The target is a winged helix-turn-helix DNA-binding protein from Hymenobacter, or possibly one domain of it: MQPIETTATPADLRLLLPHGAIADIARNLKMSHTAVSKALQKARPAHPAVAEAIRLIKEAGSQAVLHDLNLLNQ

The starting binder is a nanobody (VHH): QVQLQESGGGVVGPGGSLRLACAFSGRTSNIVNHAWFRQTPGEERDFVAAIEVALGIISYGDFVEGRFTITRDNAKNTVNLQMNFLKPEDTADYYCAAFTEESSGGMYVYWGQGTQVTVSS

A model of the two together, with the target as the first chain:
């Protein structure tokens, strides 16, 4: 089991995203992949692509914690 | 179902001001962000400003340079864009958008039809 650790900097949200997330964000917000990628690079907190990316990162982290708790109850 | 209607566009000289309004209605309780984008023919929509609903966090595009202010009026169900010191480069169609959080956990976007801003001498 690998440690839960990331080396990504705060300015590079793209490294924290689940696979396919940029394409999903682009489709859902009707933006190009390039426009989403640039928005995430700039990391403006109220930008809708950034807000959605942060939500996806938090959701993935919460699911990982819940999974670990379920293992402990076994 | 969120409905959006922009207003306040028009023609103004350089250095002038305009106030855009975006009226939103329908199922508005799920809205988590409001934004303004702008578009010129042949270009992608460019980010102007956004406000996050729960905490009121605001972001602007680089070209705004302190000239525009986004506000949300909960009582009137509007999001406004005050645009000061307008430049010819600000000429575009301005679109408001509302972003909803769905029960499935995804975000969905609703776009207005746009309002034209023209800055010319």
């Amino acid at each position: 089991m690998q440690p839960i650790e990331t080396t990504a900097t705060p300015a590079d949200l793209r490294l924290l995203l689940p696979h396919g997330a940029i394409a999903d964000i682009a489709r859902n917000l009707k933006m190009s992949h390039t426009a989403v990628s640039k928005a995430l690079q700039k990391a403006r907190p109220a930008h809708p692509a950034v807000a959605e990316a942060i939500r996806l990162i938090k959701e993935a982290g919460s699911q990982a914690v819940l999974h670990d708790l379920n293992l402990l109850n076994q | 179902q969120v409905q959006l209607q922009e207003s306040g566009g028009g023609v103004v000289g350089p250095g002038g001001s305009l106030r855009l309004a975006c009226a939103f209605s329908g199922r508005t309780s799920n809205i988590v962000n409001h934004a303004w984008f702008r578009q010129t023919p042949g270009e992608e929509r460019d980010f102007v400003a956004a406000i996050e609903v729960a905490l009121g966090i605001i972001s602007y595009g680089d070209f705004v340079e302190g000239r525009f202010t986004i506000t949300r009026d909960n009582a009137k169900n509007t999001v406004n864009l005050q645009m000061n010191f307008l430049k010819p480069e600000d000429t575009a169609d301005y679109y408001c958008a509302a972003f909803t959080e769905e029960s499935s956990g995804g975000m969905y976007v609703y776009w207005g039809q746009g309002t034209q801003v023209t800055v010319s001498s």

The site centres on a target loop, Arg44 to His47, and the helix that follows from Pro48, with a second patch around target Leu29. At the start, binder Asn33 and Ser59 hydrogen-bond to the backbone of target Ala46, and binder Asp62 forms salt bridges with target Lys42 and Arg44. Of the nanobody's three binding loops, CDR1 and CDR2 meet the target loop, while CDR3 covers target Leu29.

Residues belong to the binder unless marked as the target's, and numbering is sequential along each chain, not an antibody scheme. Each mutant is built on and compared with the incumbent, the best design so far. All structures and outcomes here come from computation, not experiment.

Do arginine in place of Glu52 and isoleucine in place of Phe99 weaken or strengthen binding?

Prediction: They strengthen it greatly, and this mutant becomes the incumbent. In CDR2, Glu52 only grazes target Ala46, whereas arginine lies against target Ala46 and Ala51. In CDR3, the smaller Ile99 keeps the contact with target Pro48 but gives up target Leu29. Framework Ala35 and Phe37 gain contacts with target Pro48 and Met31, respectively. Arginine's longer reach may help, but the two mutations' effects cannot be separated.

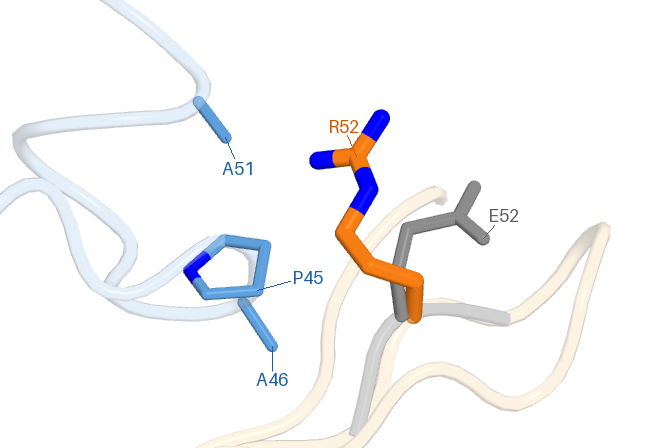
Arginine in place of Glu52, with the old side chain gray, the new one orange, and target Pro45, Ala46 and Ala51 blue. In every panel, a dashed line is a polar contact in that particular model; only those that persist from model to model count as bonds in the text.

Should the mutant with isoleucine in place of Asn33 and serine in place of Ile57 be considered a gain-of-binding variant?

Prediction: No, it loses a great deal of binding. In the incumbent, Asn33 bonds to the backbone of target Ala46, and Ile57 rests on target Pro45. Isoleucine's side chain cannot make that bond, and serine offers a proline ring little nonpolar surface. The mutant cannot be placed reliably on the target, so its contacts cannot show which matters.

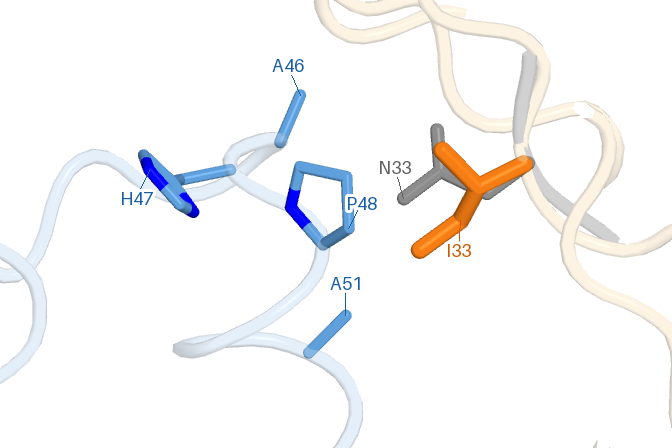
Isoleucine in place of Asn33, overlaid on the incumbent's pose near target Ala46, His47 and Pro48.

What is the expected outcome of alanine in place of Ile51 and tyrosine in place of Ser59?

Prediction: Probably much diminished binding, with no dependable bound structure. Ile51 hardly meets target Ala46, but Ser59 nestles against target Arg44 and Ala46 and bonds to the latter's backbone. Tyrosine may be too large for that spot, although trimming Ile51 could also unsettle CDR2.

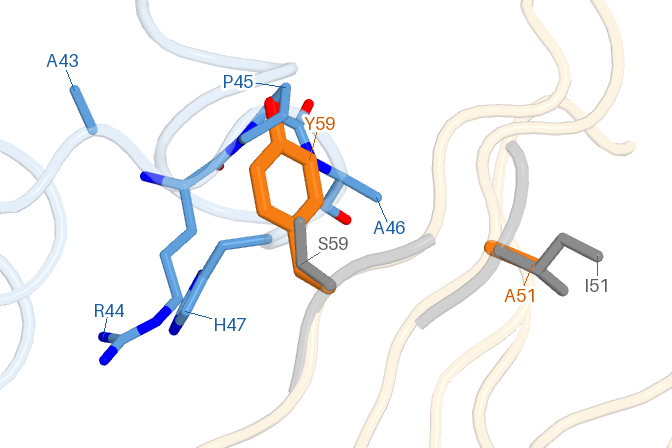
Tyrosine in place of Ser59 and alanine in place of Ile51, overlaid on the incumbent's pose beside target Ala43 to His47.

Do aspartate in place of Ala50 and tyrosine in place of Gly106 weaken or strengthen binding?

Prediction: They weaken it sharply, leaving the binder's placement uncertain. Ala50 sits against target Ala46, where a carboxylate would plausibly lose water without finding a partner. Gly106 only brushes target Arg55, but a bulky ring there might distort CDR3.

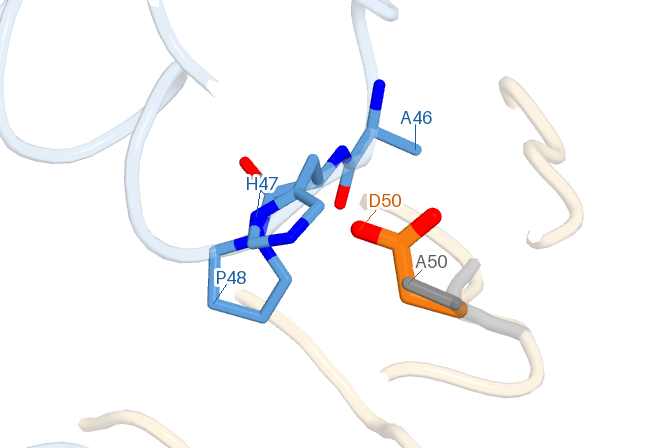
Aspartate in place of Ala50, overlaid on the incumbent's pose near target Ala46, His47 and Pro48.

Should isoleucine in place of Asn33, now with methionine in place of His34, count as a gain of binding?

Prediction: Yes, it gains binding, and both CDR1 mutations join the incumbent. Position 33 trades its bond to target Ala46 for nonpolar contact with target Pro48. Position 34 has no lasting target contact either way. Framework Arg45 swaps a like-charge encounter with target Lys30 for a hydrogen bond between their backbones. Since Ile33 is acceptable here, Ser57 looks the likelier cause of the earlier loss, unless Met34 compensates.

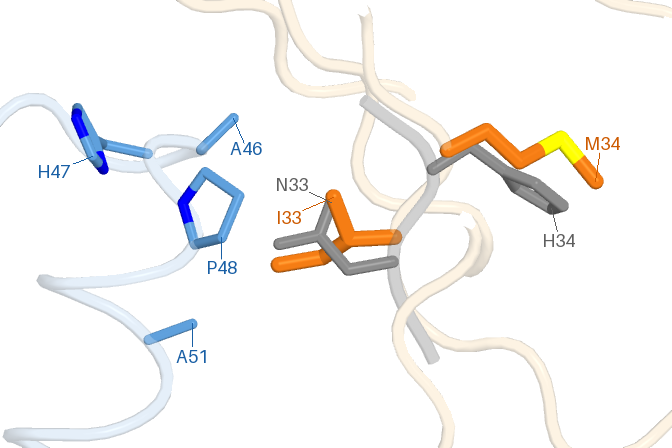
Isoleucine in place of Asn33 and methionine in place of His34, with target Ala46, His47 and Pro48.

What is the expected outcome of aspartate in place of Val32 and leucine in place of Glu101?

Prediction: Probably improved binding, and both mutations carry forward. Neither valine nor aspartate at 32 steadily touches the target. Nor does Glu101, but leucine settles against target Ala51 and Glu52, and the backbone of neighbouring Glu102 gains a hydrogen bond to target Arg55. Exchanging a negative charge for nonpolar surface beside a target glutamate plausibly draws CDR3 onto the helix, though Asp32 may contribute indirectly.

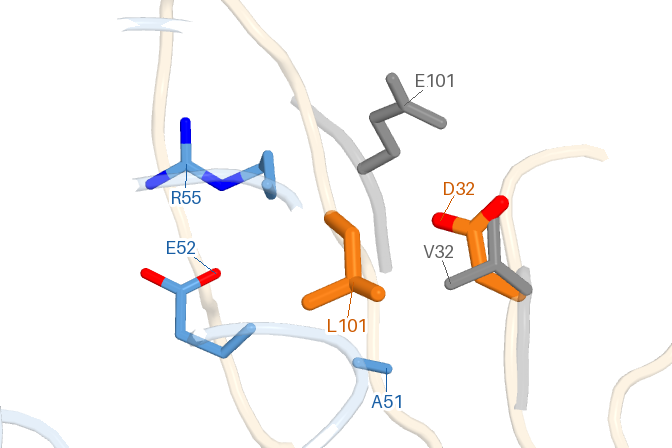
Leucine in place of Glu101 and aspartate in place of Val32, with target Ala51, Glu52 and Arg55.

Do serine in place of Glu102 and glutamine in place of Tyr108 weaken or strengthen binding?

Prediction: Neither; it is about steady, and the incumbent stays. Position 102 bonds to target Arg55 through its backbone, which serine also supplies. Position 108 makes no consistent target contact before or after.

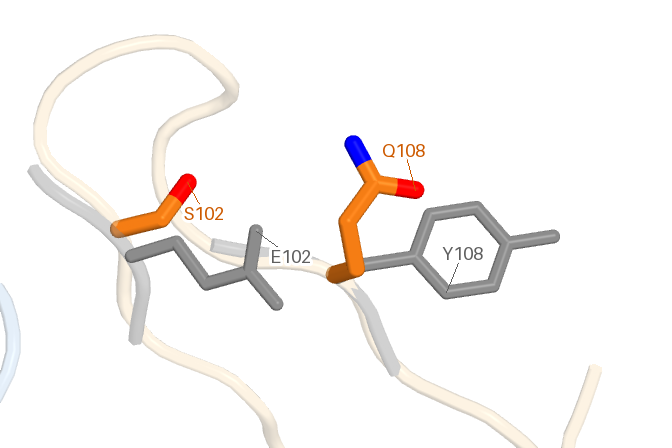
Serine in place of Glu102 and glutamine in place of Tyr108, with no target residue near enough to draw.

Is the mutant with tyrosine in place of Arg52 and glutamate in place of Leu101 a gain-of-binding variant?

Prediction: No, it loses binding heavily and has no trustworthy pose. In the current incumbent, Arg52 lies on target Ala46 and hydrogen-bonds to the backbone of target Pro45, an arrangement a rigid ring may not reproduce. Glutamate at 101 restores the residue that earlier failed to engage the target helix. Either mutation could be costly.

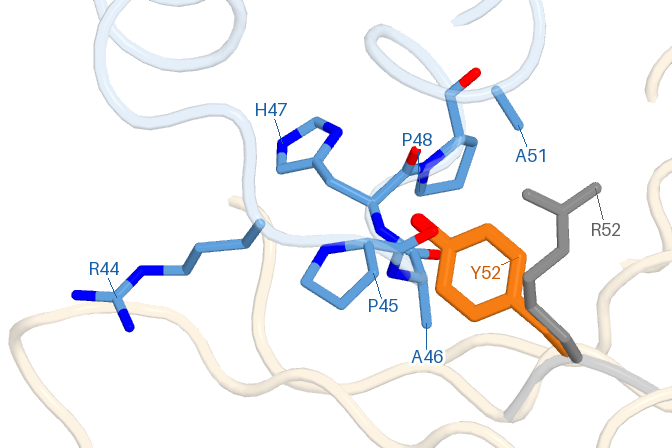
Tyrosine in place of Arg52, overlaid on the incumbent's pose near target Pro45, Ala46 and Ala51.

What is the expected outcome of arginine in place of Ala50 and aspartate in place of Ser59?

Prediction: Probably far weaker binding, without a reliable model of the complex. Both original side chains are small and lie against target Ala46. Arginine likely crowds the loop, while aspartate, despite nearby target Arg44, cannot donate a hydrogen bond as serine's hydroxyl can.

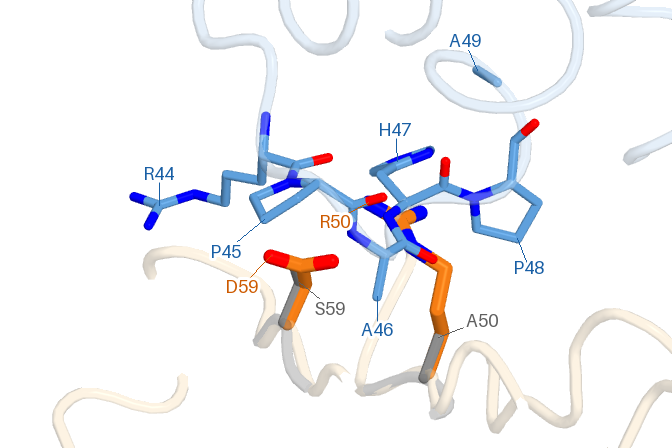
Arginine in place of Ala50 and aspartate in place of Ser59, overlaid on the incumbent's pose beside target Arg44 to Ala49.

Do valine in place of Ile58 and tyrosine in place of Ser103 weaken or strengthen binding?

Prediction: Neither to any clear degree, so the incumbent remains. Valine, like isoleucine, just skims target Ala46. Ser103 is at the fringe of target Arg55 and Glu59, and Tyr103 adds a backbone hydrogen bond to that arginine without evident benefit.

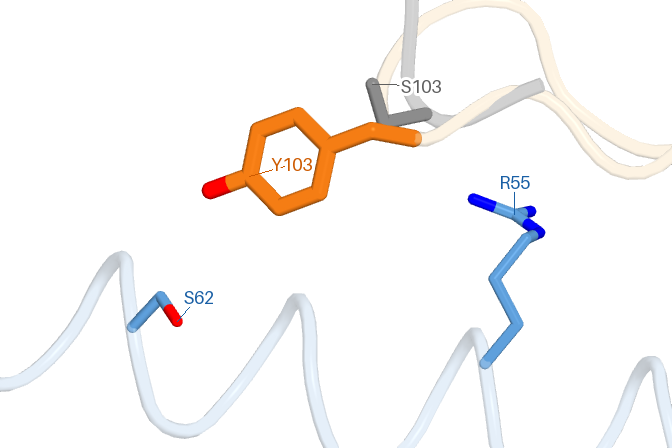
Tyrosine in place of Ser103, with target Arg55 and Ser62.

Should alanine in place of Ile58 with glutamate in place of Ser103 count as a gain of binding?

Prediction: No, binding is roughly neutral, and neither mutation is kept. Ala58 retains the marginal contact with target Ala46. Glu103 bonds to target Arg55 through its backbone, with no salt bridge despite the opposite charges. Neither side chain appears to carry much of the interface.

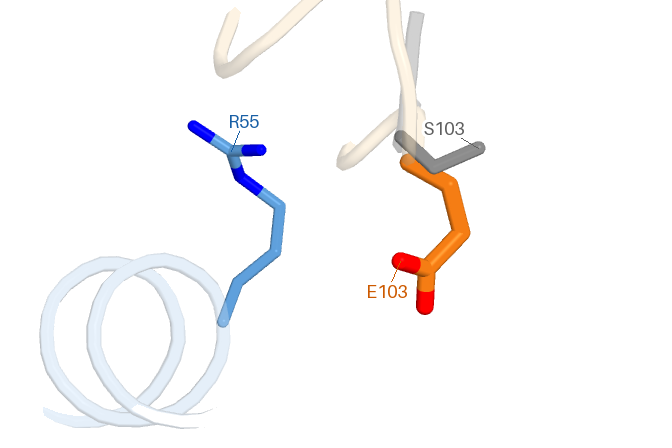
Glutamate in place of Ser103, with target Arg55.

What is the expected outcome of methionine in place of Ala50 and proline in place of Leu101?

Prediction: Probably a large loss of binding, with the docking unresolved. Methionine is uncharged, so if position 50 is responsible, bulk against target Ala46 may be enough to do harm. Proline, however, restricts the CDR3 backbone and lacks leucine's reach toward target Ala51 and Glu52.

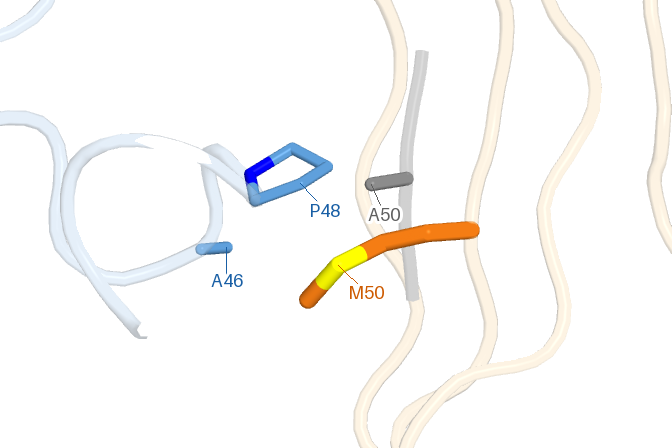
Methionine in place of Ala50, overlaid on the incumbent's pose near target Ala46 and Pro48.

Do leucine in place of Ile99 and aspartate in place of Gly106 weaken or strengthen binding?

Prediction: They weaken it. Leu99 still meets target Pro48, and Asp106, like glycine, scarcely reaches target Arg55. Elsewhere, Leu101 leaves target Ala51 and Glu52, and binder Glu102 loses its bond to target Arg55. CDR3 seems to shift, and new contacts, such as Met107 with target Ala51, apparently do not compensate.

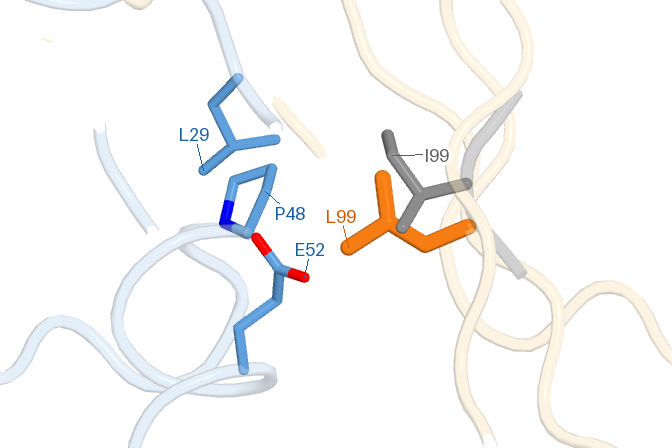
Leucine in place of Ile99, with target Leu29, Pro48 and Glu52.

Should the mutant with phenylalanine in place of Leu101 and alanine in place of Val109 be considered a gain-of-binding variant?

Prediction: No, it loses binding. Phe101 leans on target Arg55 instead of target Ala51 and Glu52, and Glu102's bond to that arginine disappears. Position 109 exchanges packing against target Asn28 for a backbone bond to it and contact with target Leu29. The ring may fit the helix less well than leucine, though its effect is not isolated.

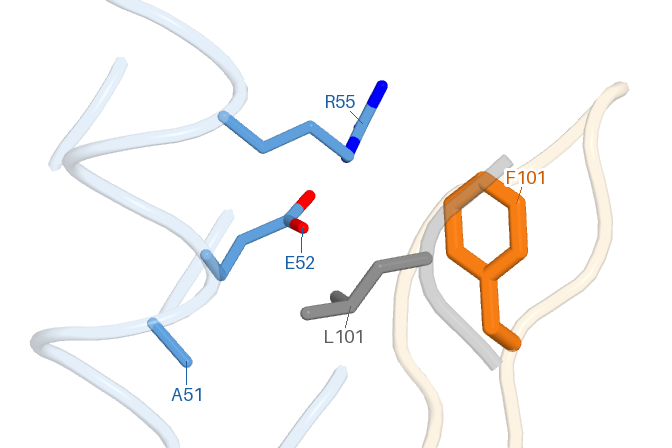
Phenylalanine in place of Leu101, with target Ala51, Glu52 and Arg55.

What is the expected outcome of phenylalanine in place of Arg52 and glutamine in place of Ser103?

Prediction: Probably severely diminished binding, and no convincing bound arrangement emerges. Phenylalanine cannot supply arginine's hydrogen bond to target Pro45. Because the peripheral position 103 accepts tyrosine and glutamate, losing Arg52 is the likelier cause.

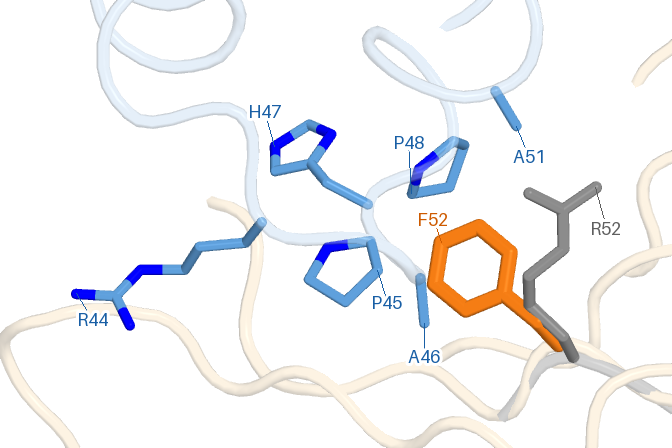
Phenylalanine in place of Arg52, overlaid on the incumbent's pose near target Pro45, Ala46 and Ala51.

Do alanine in place of Ser59 and valine in place of Ser103 weaken or strengthen binding?

Prediction: They weaken it greatly. Ala59 still touches target Ala46 but loses the bond to its backbone and the contact with target Arg44. Val103 has no stable target contact, Ala50 parts from target Ala46, and Leu101 slides from target Ala51 and Glu52 to target Arg55. The serine hydroxyl at 59 may hold the interface in register, although Val103 could share the blame.

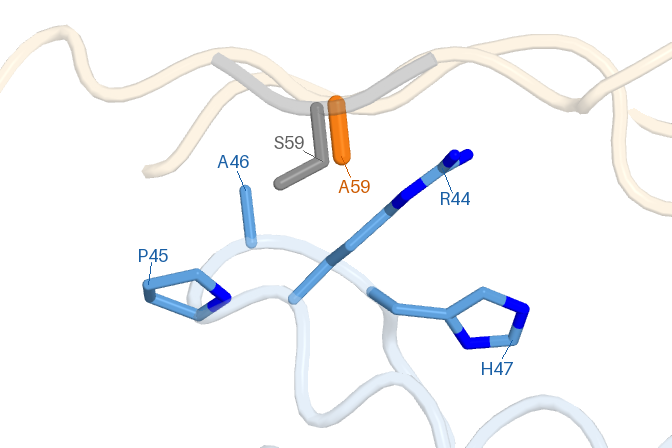
Alanine in place of Ser59, with target Arg44 to His47.

Should asparagine in place of Ser103 with alanine in place of Gly106 count as a gain of binding?

Prediction: No, it loses binding. Both positions give up their faint contact with target Arg55. Met107 now meets that arginine, but Leu101's packing on the helix and Glu102's backbone bond are gone. The Asp106 mutant shows the same losses, suggesting that glycine permits the CDR3 shape these contacts need.

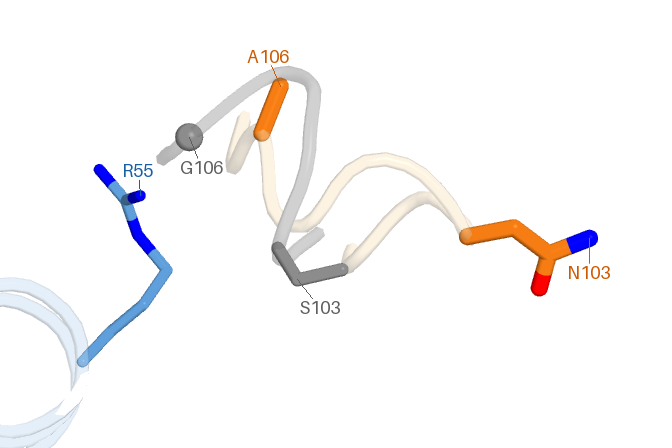
Asparagine in place of Ser103 and alanine in place of Gly106 near target Arg55, with the incumbent overlaid on the mutant's pose.

The best design overall, predicted to bind far better than the start, is: QVQLQESGGGVVGPGGSLRLACAFSGRTSNIDIMAWFRQTPGEERDFVAAIRVALGIISYGDFVEGRFTITRDNAKNTVNLQMNFLKPEDTADYYCAAITLESSGGMYVYWGQGTQVTVSS

It carries Asp32, Ile33, Met34, Arg52, Ile99 and Leu101, and its interface is modelled with confidence.

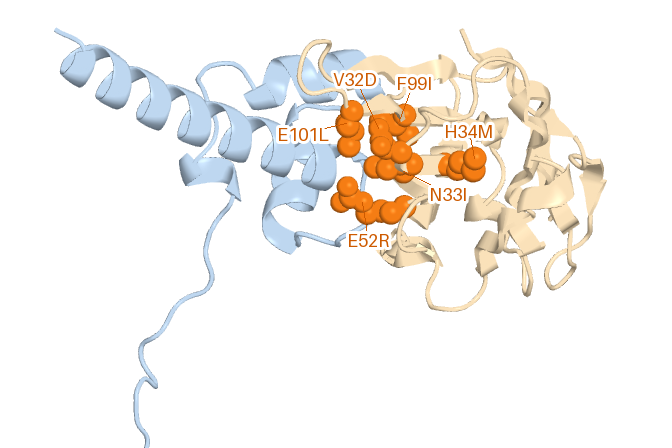
The whole final complex, with the target pale blue, the binder pale orange, and side chains that differ from the start as orange spheres.

The predictions favor a close fit of CDR2 to the target loop: small alanine at 50, serine at 59 bonding to the backbone of target Ala46, arginine at 52 bonding to that of target Pro45, and nonpolar isoleucine at 57 against the same proline. They also favor nonpolar cover for target Pro48, supplied by binder Ile33, Phe37, Phe47 and Ile99. Along the helix, the preferred arrangement has leucine at 101 against target Ala51 and Glu52, a backbone bond from position 102 to target Arg55, and flexible glycine at 106. Acidic Asp62 pairs with target Lys42 and Arg44, while binder Glu44, Arg45, Met107 and Trp111 meet the patch around target Leu29, though none of these five is varied.

Because the mutations come in pairs, lessons about single positions remain inferences. Positions 58, 102 and 108 look tolerant, as does 103 for tyrosine or glutamate. The predictions argue against bulk or charge at 50, aromatic rings at 52, serine at 57, and replacing Ser59, Leu101 or Gly106.